Student: Which surface of the target, a bacterial J domain-containing protein, does this 64-residue minibinder cover?

The target sequence is: MYKWFTGIKTIEELRQRYRELLKKYHPDNEGGSIEITQEINAEYDRLFDVLSKEQHKDEETPKYDYQAENDAFKAVLNTIISYNMEIELIGNWIWCFDGFAYKDRLKELGFKFAPKKKAWTWHFGDYVRYSKGEITLDEIRQKYGSKKVGSKSKQYAIS

The starting binder is: SQNDVDAAELTEAHLKKPNSTIKDTRFYLQFAQYQYEESKSPYYKRKFKKLIKQVKAKLARALQ

Structure prediction before any mutation:
Amino acid sequence: MYKWFTGIKTIEELRQRYRELLKKYHPDNEGGSIEITQEINAEYDRLFDVLSKEQHKDEETPKYDYQAENDAFKAVLNTIISYNMEIELIGNWIWCFDGFAYKDRLKELGFKFAPKKKAWTWHFGDYVRYSKGEITLDEIRQKYGSKKVGSKSKQYAIS
Amino acid sequence: SQNDVDAAELTEAHLKKPNSTIKDTRFYLQFAQYQYEESKSPYYKRKFKKLIKQVKAKLARALQ
């Protein structure tokens, strides 16, 4: 039973809704609530477990440590969600626009600046290389197209 | 690096636009400053130093 994540069928949809909910309810944002954020995180974790098993059920060998990737994603998103910048989620990538005020922190989190996209980008593979964490990953595939979720858009094309 | 080339071309294109917003000009100031800091090419460091000066002048004119 999901109060905050109704109608979610993919990990990508889950993460888009999560970003929207954190924008509204994260304690670091105006009007945020620790209690509500804890509820959101609990539902997220339960639904991630379900969707991850479904998405990867046919894999004999995992491509990488999906739980580690998810933990890193949550940690990064929770850190940056209160920043005054536009955040877009595309596949397993986080894109931040207008983030120069936070450049030192973004670099610490493993973001790289992409001049042609005018954006700071984050991906778990890059996080692992900078943090010297466990390796698990090869290159991620091509981008899925540009969707500006952090610009108030509620529409999202699912991979 | 390709990041140097791309950033320089984009900044130069911005400087040629007559109708830029203050927001865009502030963006390109931060953009050029960032690439100056990150560049490992002496050629591009000198180029960005000059570009930063030009973007600052454009911003100053727009703020009057």

Tutor: It covers a nonpolar patch of target residues F100, F113, P115 and W120, bordered by K103, K107, K116 and K118. In binder helix 1, N3 and L10 touch P115, and D6 touches K116. Helix 2 lays F27, Q30, F31 and Y34 across the patch, while Y28 hydrogen-bonds to K118 and E38 forms a salt bridge with K107. All structures and outcomes here come from computation, not from experiment.

Student: What does N3Y+Q35Y do?

Tutor: Predicted affinity falls. Binder N3 rests against target P115, which Q35 only grazes. The variant has no reliable binding pose, so crowding by the two tyrosines is only a guess. The starting binder remains the template, the best design so far, on which each variant is built.

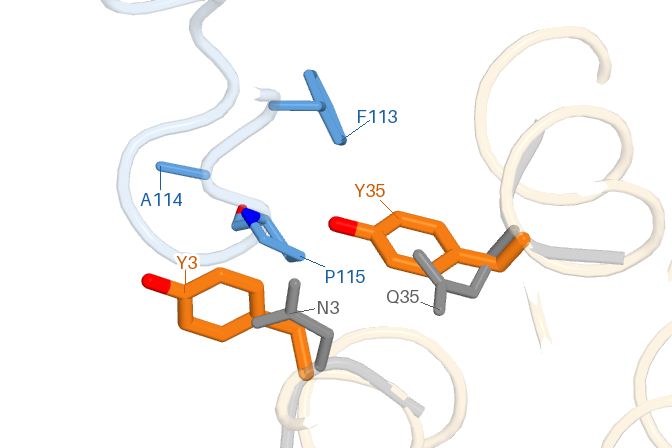
N3Y+Q35Y overlaid on the earlier pose, with old side chains gray, new ones orange, and target F113, A114 and P115 blue. In every panel, a dashed line is a polar contact in that particular model; some don't hold up in repeat predictions, and the text doesn't count them.

Student: And N3R+A7Q+F31A?

Tutor: Predicted affinity rises sharply, and this becomes the template. R3 keeps target P115, adds K112 and hydrogen-bonds to the F113 backbone. Q7 packs against P115, which A7 hardly reaches. A31 gives up P115 but still touches F100 and F113. Elsewhere, binder F27 gains F113, and D6 gains P115 and a salt bridge to K116. Removing a bulky ring may let the helices settle closer, though no substitution can be credited alone.

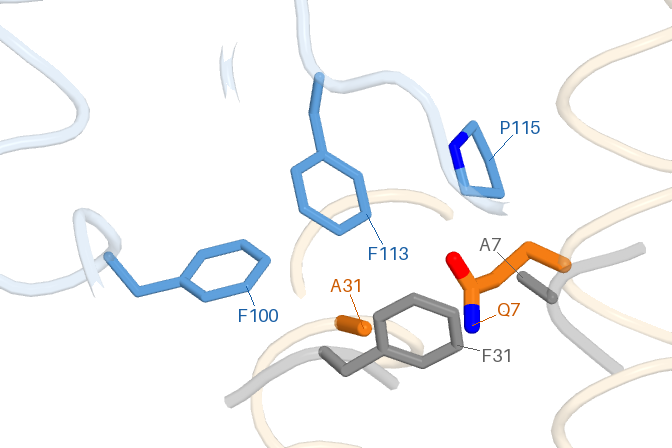
F31A and A7Q beside target F100, F113 and P115.

Student: How about R3K+E37V+E38D?

Tutor: Predicted affinity is much lower, with no dependable pose. In the template, E37 and E38 pair with target K103 and K107. Valine removes one charge, aspartate shortens the other's reach, and lysine may not reproduce R3's backbone hydrogen bond.

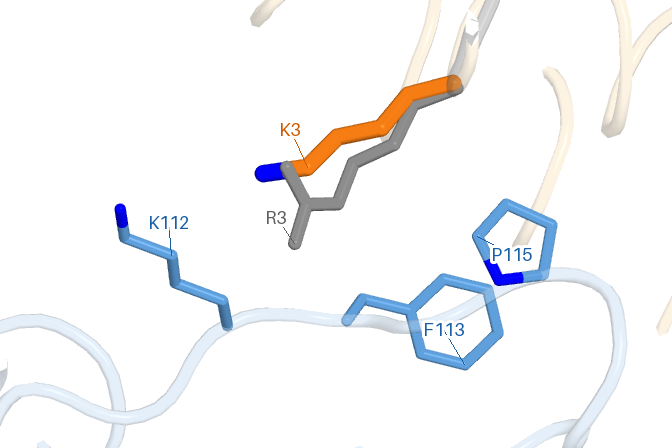
R3K overlaid on the earlier pose, near target K112, F113 and P115.

Student: What comes of R3I+F27H+Y34L?

Tutor: Predicted affinity falls steeply, and the binder's placement is uncertain. Binder F27 and Y34 both cover target F100 and F113, with Y34 also reaching K107 and W120. Polar histidine and smaller leucine probably cover this surface less well, and isoleucine's side chain cannot hydrogen-bond as R3's can.

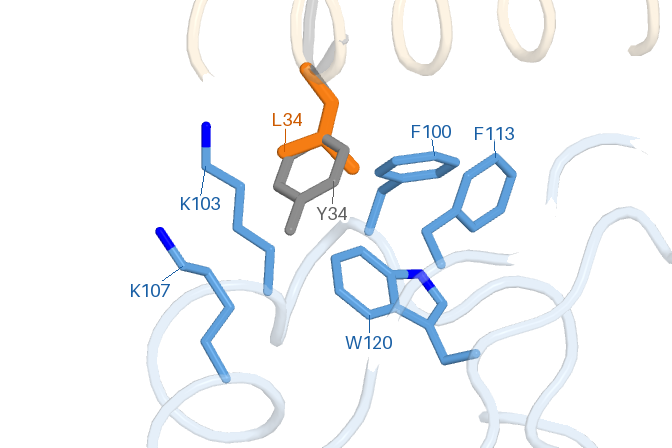
Y34L overlaid on the earlier pose, among target F100, K103, K107, F113 and W120.

Student: And two serines, Q7S+E38S?

Tutor: They give far lower predicted affinity and no trustworthy pose. Serine is probably too short to replace Q7 against target P115, and it lacks the charge that pairs E38 with K107.

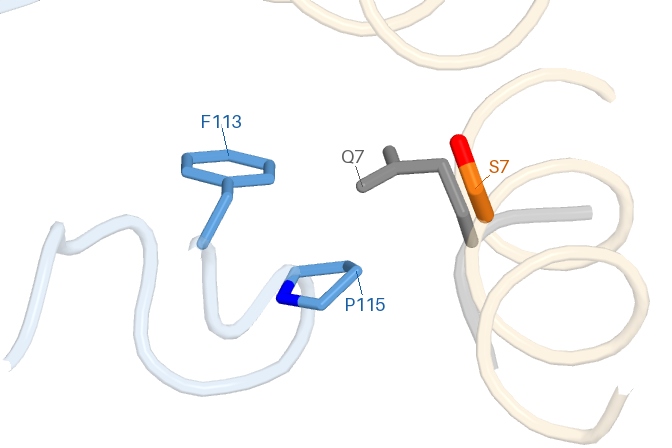
Q7S near target F113 and P115.

Student: What about R3N+A31M+Y34F?

Tutor: Predicted affinity falls a long way. The variant shortens the side chain next to target K112, enlarges the one facing F100 and F113, and removes Y34's hydroxyl. Methionine may spoil a close fit, but without a reliable pose the contacts cannot settle it.

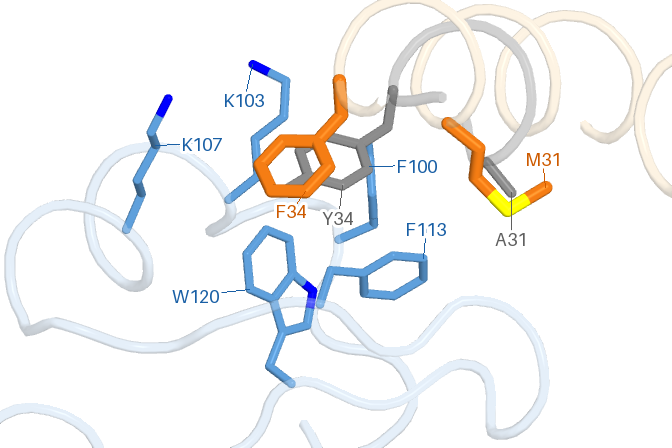
Y34F and A31M with target F100, K103, K107, F113 and W120.

Student: How does A31M+E38Y fare?

Tutor: Its predicted affinity is much lower, and no clear pose emerges. Methionine adds bulk where A31 meets target F100 and F113, while tyrosine cannot make E38's salt bridge to K107. Either could be responsible.

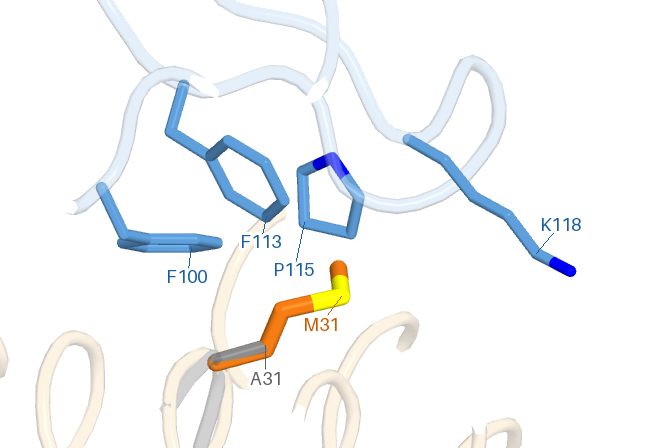
A31M overlaid on the earlier pose, near target F100, F113, P115 and K118.

Student: And H14F+Y34F?

Tutor: Predicted affinity is essentially unchanged, so the template stays. Binder position 14 makes no lasting target contact with either side chain. F34 touches target F100, K107, F113 and W120 just as Y34 does, and binder L10 gains K116. The hydroxyl seems dispensable, which points to the other substitutions in R3N+A31M+Y34F.

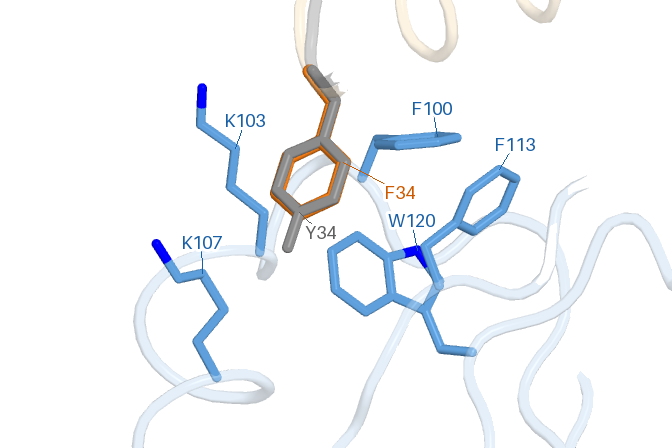
Y34F among target F100, K103, K107, F113 and W120.

Student: What happens with Y28Q+E38W?

Tutor: Predicted affinity falls sharply. The hydrogen bond from Y28 to target K118 and the salt bridge from E38 to K107 both disappear. The binder sits differently, with Q28 making no steady contact and W38 touching target W93 and forming a backbone hydrogen bond with H123. These new contacts apparently do not compensate.

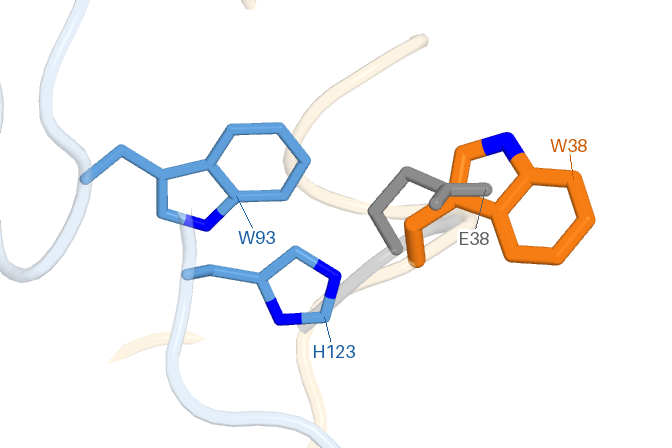
E38W near target W93 and H123, with the earlier binder overlaid on the variant's pose.

Student: And F27W+E37Y?

Tutor: Predicted affinity is far lower. W27 keeps F27's target partners, F100, F113 and K118, whereas Y37 loses E37's salt bridge to K103. The lost charge or a poorer fit of the larger ring could explain it.

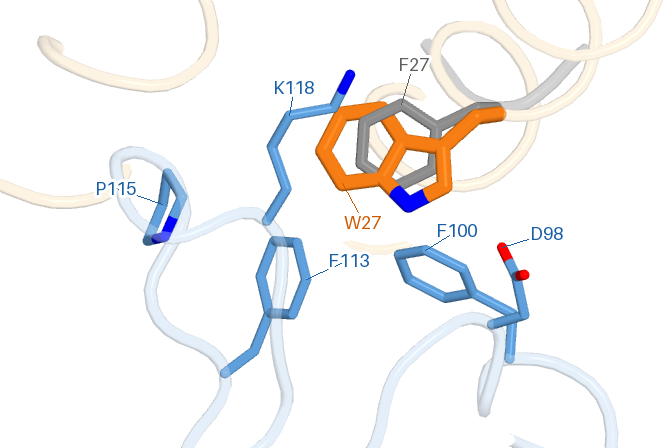
F27W beside target D98, F100, F113, P115 and K118.

Student: What does Q7K+E37Y give?

Tutor: A large fall in predicted affinity, with no settled pose. Tyrosine again removes the acid paired with target K103. Lysine replaces Q7 at P115, bringing positive charge toward a lysine-rich surface that may repel it.

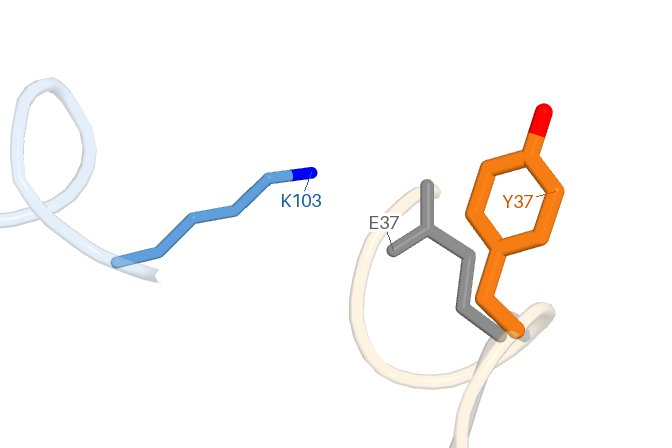
E37Y overlaid on the earlier pose, near target K103.

Student: How about R3N+Q7L?

Tutor: Predicted affinity rises, and both substitutions enter the template. N3 loses target K112 but keeps P115 and the hydrogen bond to the F113 backbone. L7 touches P115 as Q7 does, and its nonpolar side chain plausibly suits the proline ring better. Binder L10 gains K116, Y34 gains K103, and D24 forms a salt bridge with K118. D6 leaves P115, and Y28's hydrogen bond and E37's salt bridge are lost, so neither bond appears essential.

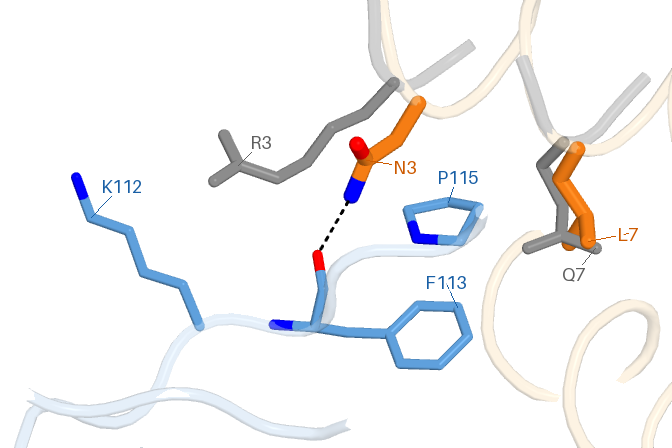
R3N+Q7L beside target K112, F113 and P115.

Student: And A31M+E38N?

Tutor: Predicted affinity is much lower, and the binder cannot be placed with confidence. Neutral asparagine cannot replace E38's salt bridge to target K107, and methionine may crowd F100 and F113. Every variant with A31M or a substitution at E38 fares badly, though neither change appears alone.

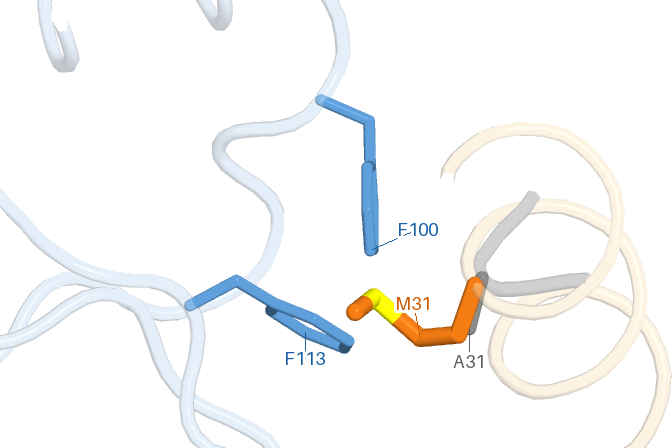
A31M overlaid on the earlier pose, against target F100 and F113.

Student: What follows from N3D+D24S+Q30M?

Tutor: Predicted affinity falls heavily. D3 still touches target P115 but loses the F113 backbone bond, perhaps because aspartate lacks asparagine's hydrogen-bond donor. S24 loses the salt bridge to K118, although binder Y28 regains its hydrogen bond there. M30 touches F100 as Q30 does, so the lost polar contacts are the likelier cause.

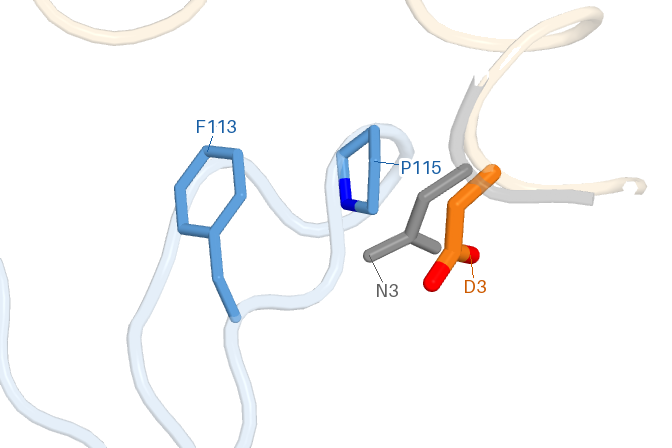
N3D beside target F113 and P115.

Student: And D6N+L10D+K23H?

Tutor: Predicted affinity is far lower. The salt bridge to target K116 moves from binder position 6 to 10, and H23 hydrogen-bonds to target D98, which K23 scarcely touches. However, D10 loses L10's contact with P115, suggesting that new polar bonds do not make up for nonpolar cover of the proline.

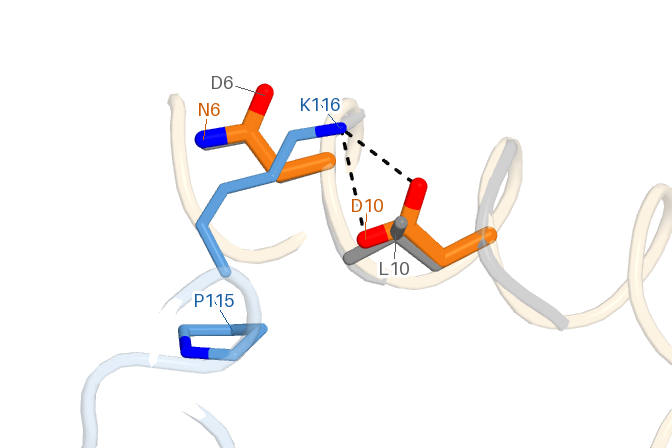
L10D and D6N beside target P115 and K116.

Student: What about D6R+K23Y+Y34E?

Tutor: Predicted affinity falls greatly, with no credible pose. Arginine puts a positive charge where D6 pairs with target K116. Glutamate removes the Y34 ring that spans F100, K103, K107, F113 and W120. Both are plausible causes, while the effect of K23Y near target D98 is unclear.

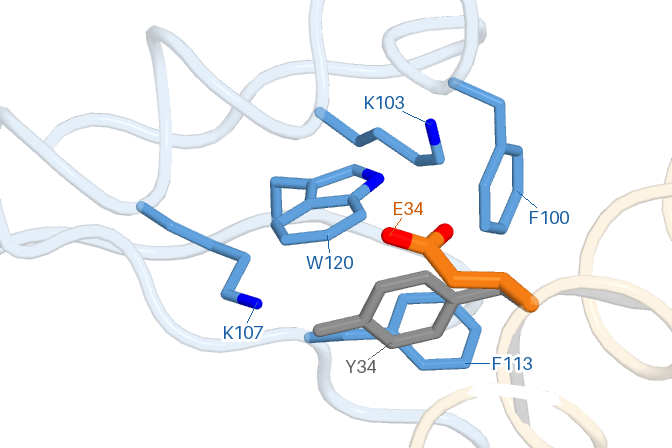
Y34E overlaid on the earlier pose, among target F100, K103, K107, F113 and W120.

Student: Which design is best overall?

Tutor: The template made by R3N+Q7L, whose predicted affinity is far higher than the starting binder's and whose interface is confidently modelled. Position 3 is asparagine again, so the net change is A7L+F31A.

Its sequence is: SQNDVDLAELTEAHLKKPNSTIKDTRFYLQAAQYQYEESKSPYYKRKFKKLIKQVKAKLARALQ

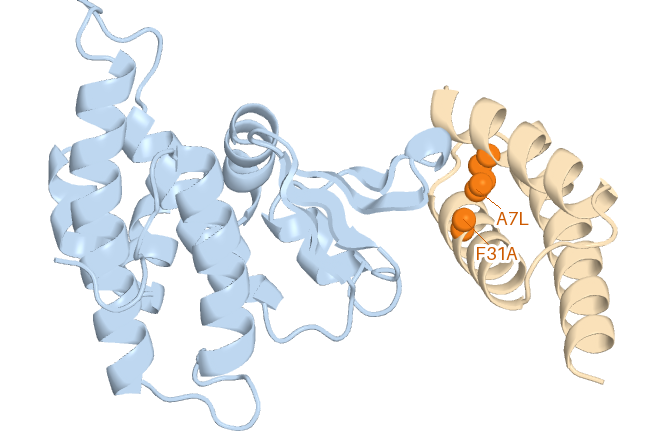
The final complex, with the target pale blue, the binder pale orange and side chains that differ from the start as orange spheres.

Student: So what does this target want from a binder?

Tutor: The predictions favor a nonpolar center with acids at its edge. On the binder, that means phenylalanine at 27, tyrosine or phenylalanine at 34 and a small alanine at 31, all over target F100 and F113. Leucines at 7 and 10 cover P115, and a hydrogen-bond donor at 3 meets the F113 backbone. Binder D6, D24 and E38 pair with target K116, K118 and K107, respectively.

They disfavor bulk at 31, losing the ring at 34, charged residues at 7 or 10, and neutralizing or reversing those acids. Since every variant combines substitutions, each single-position preference remains an inference.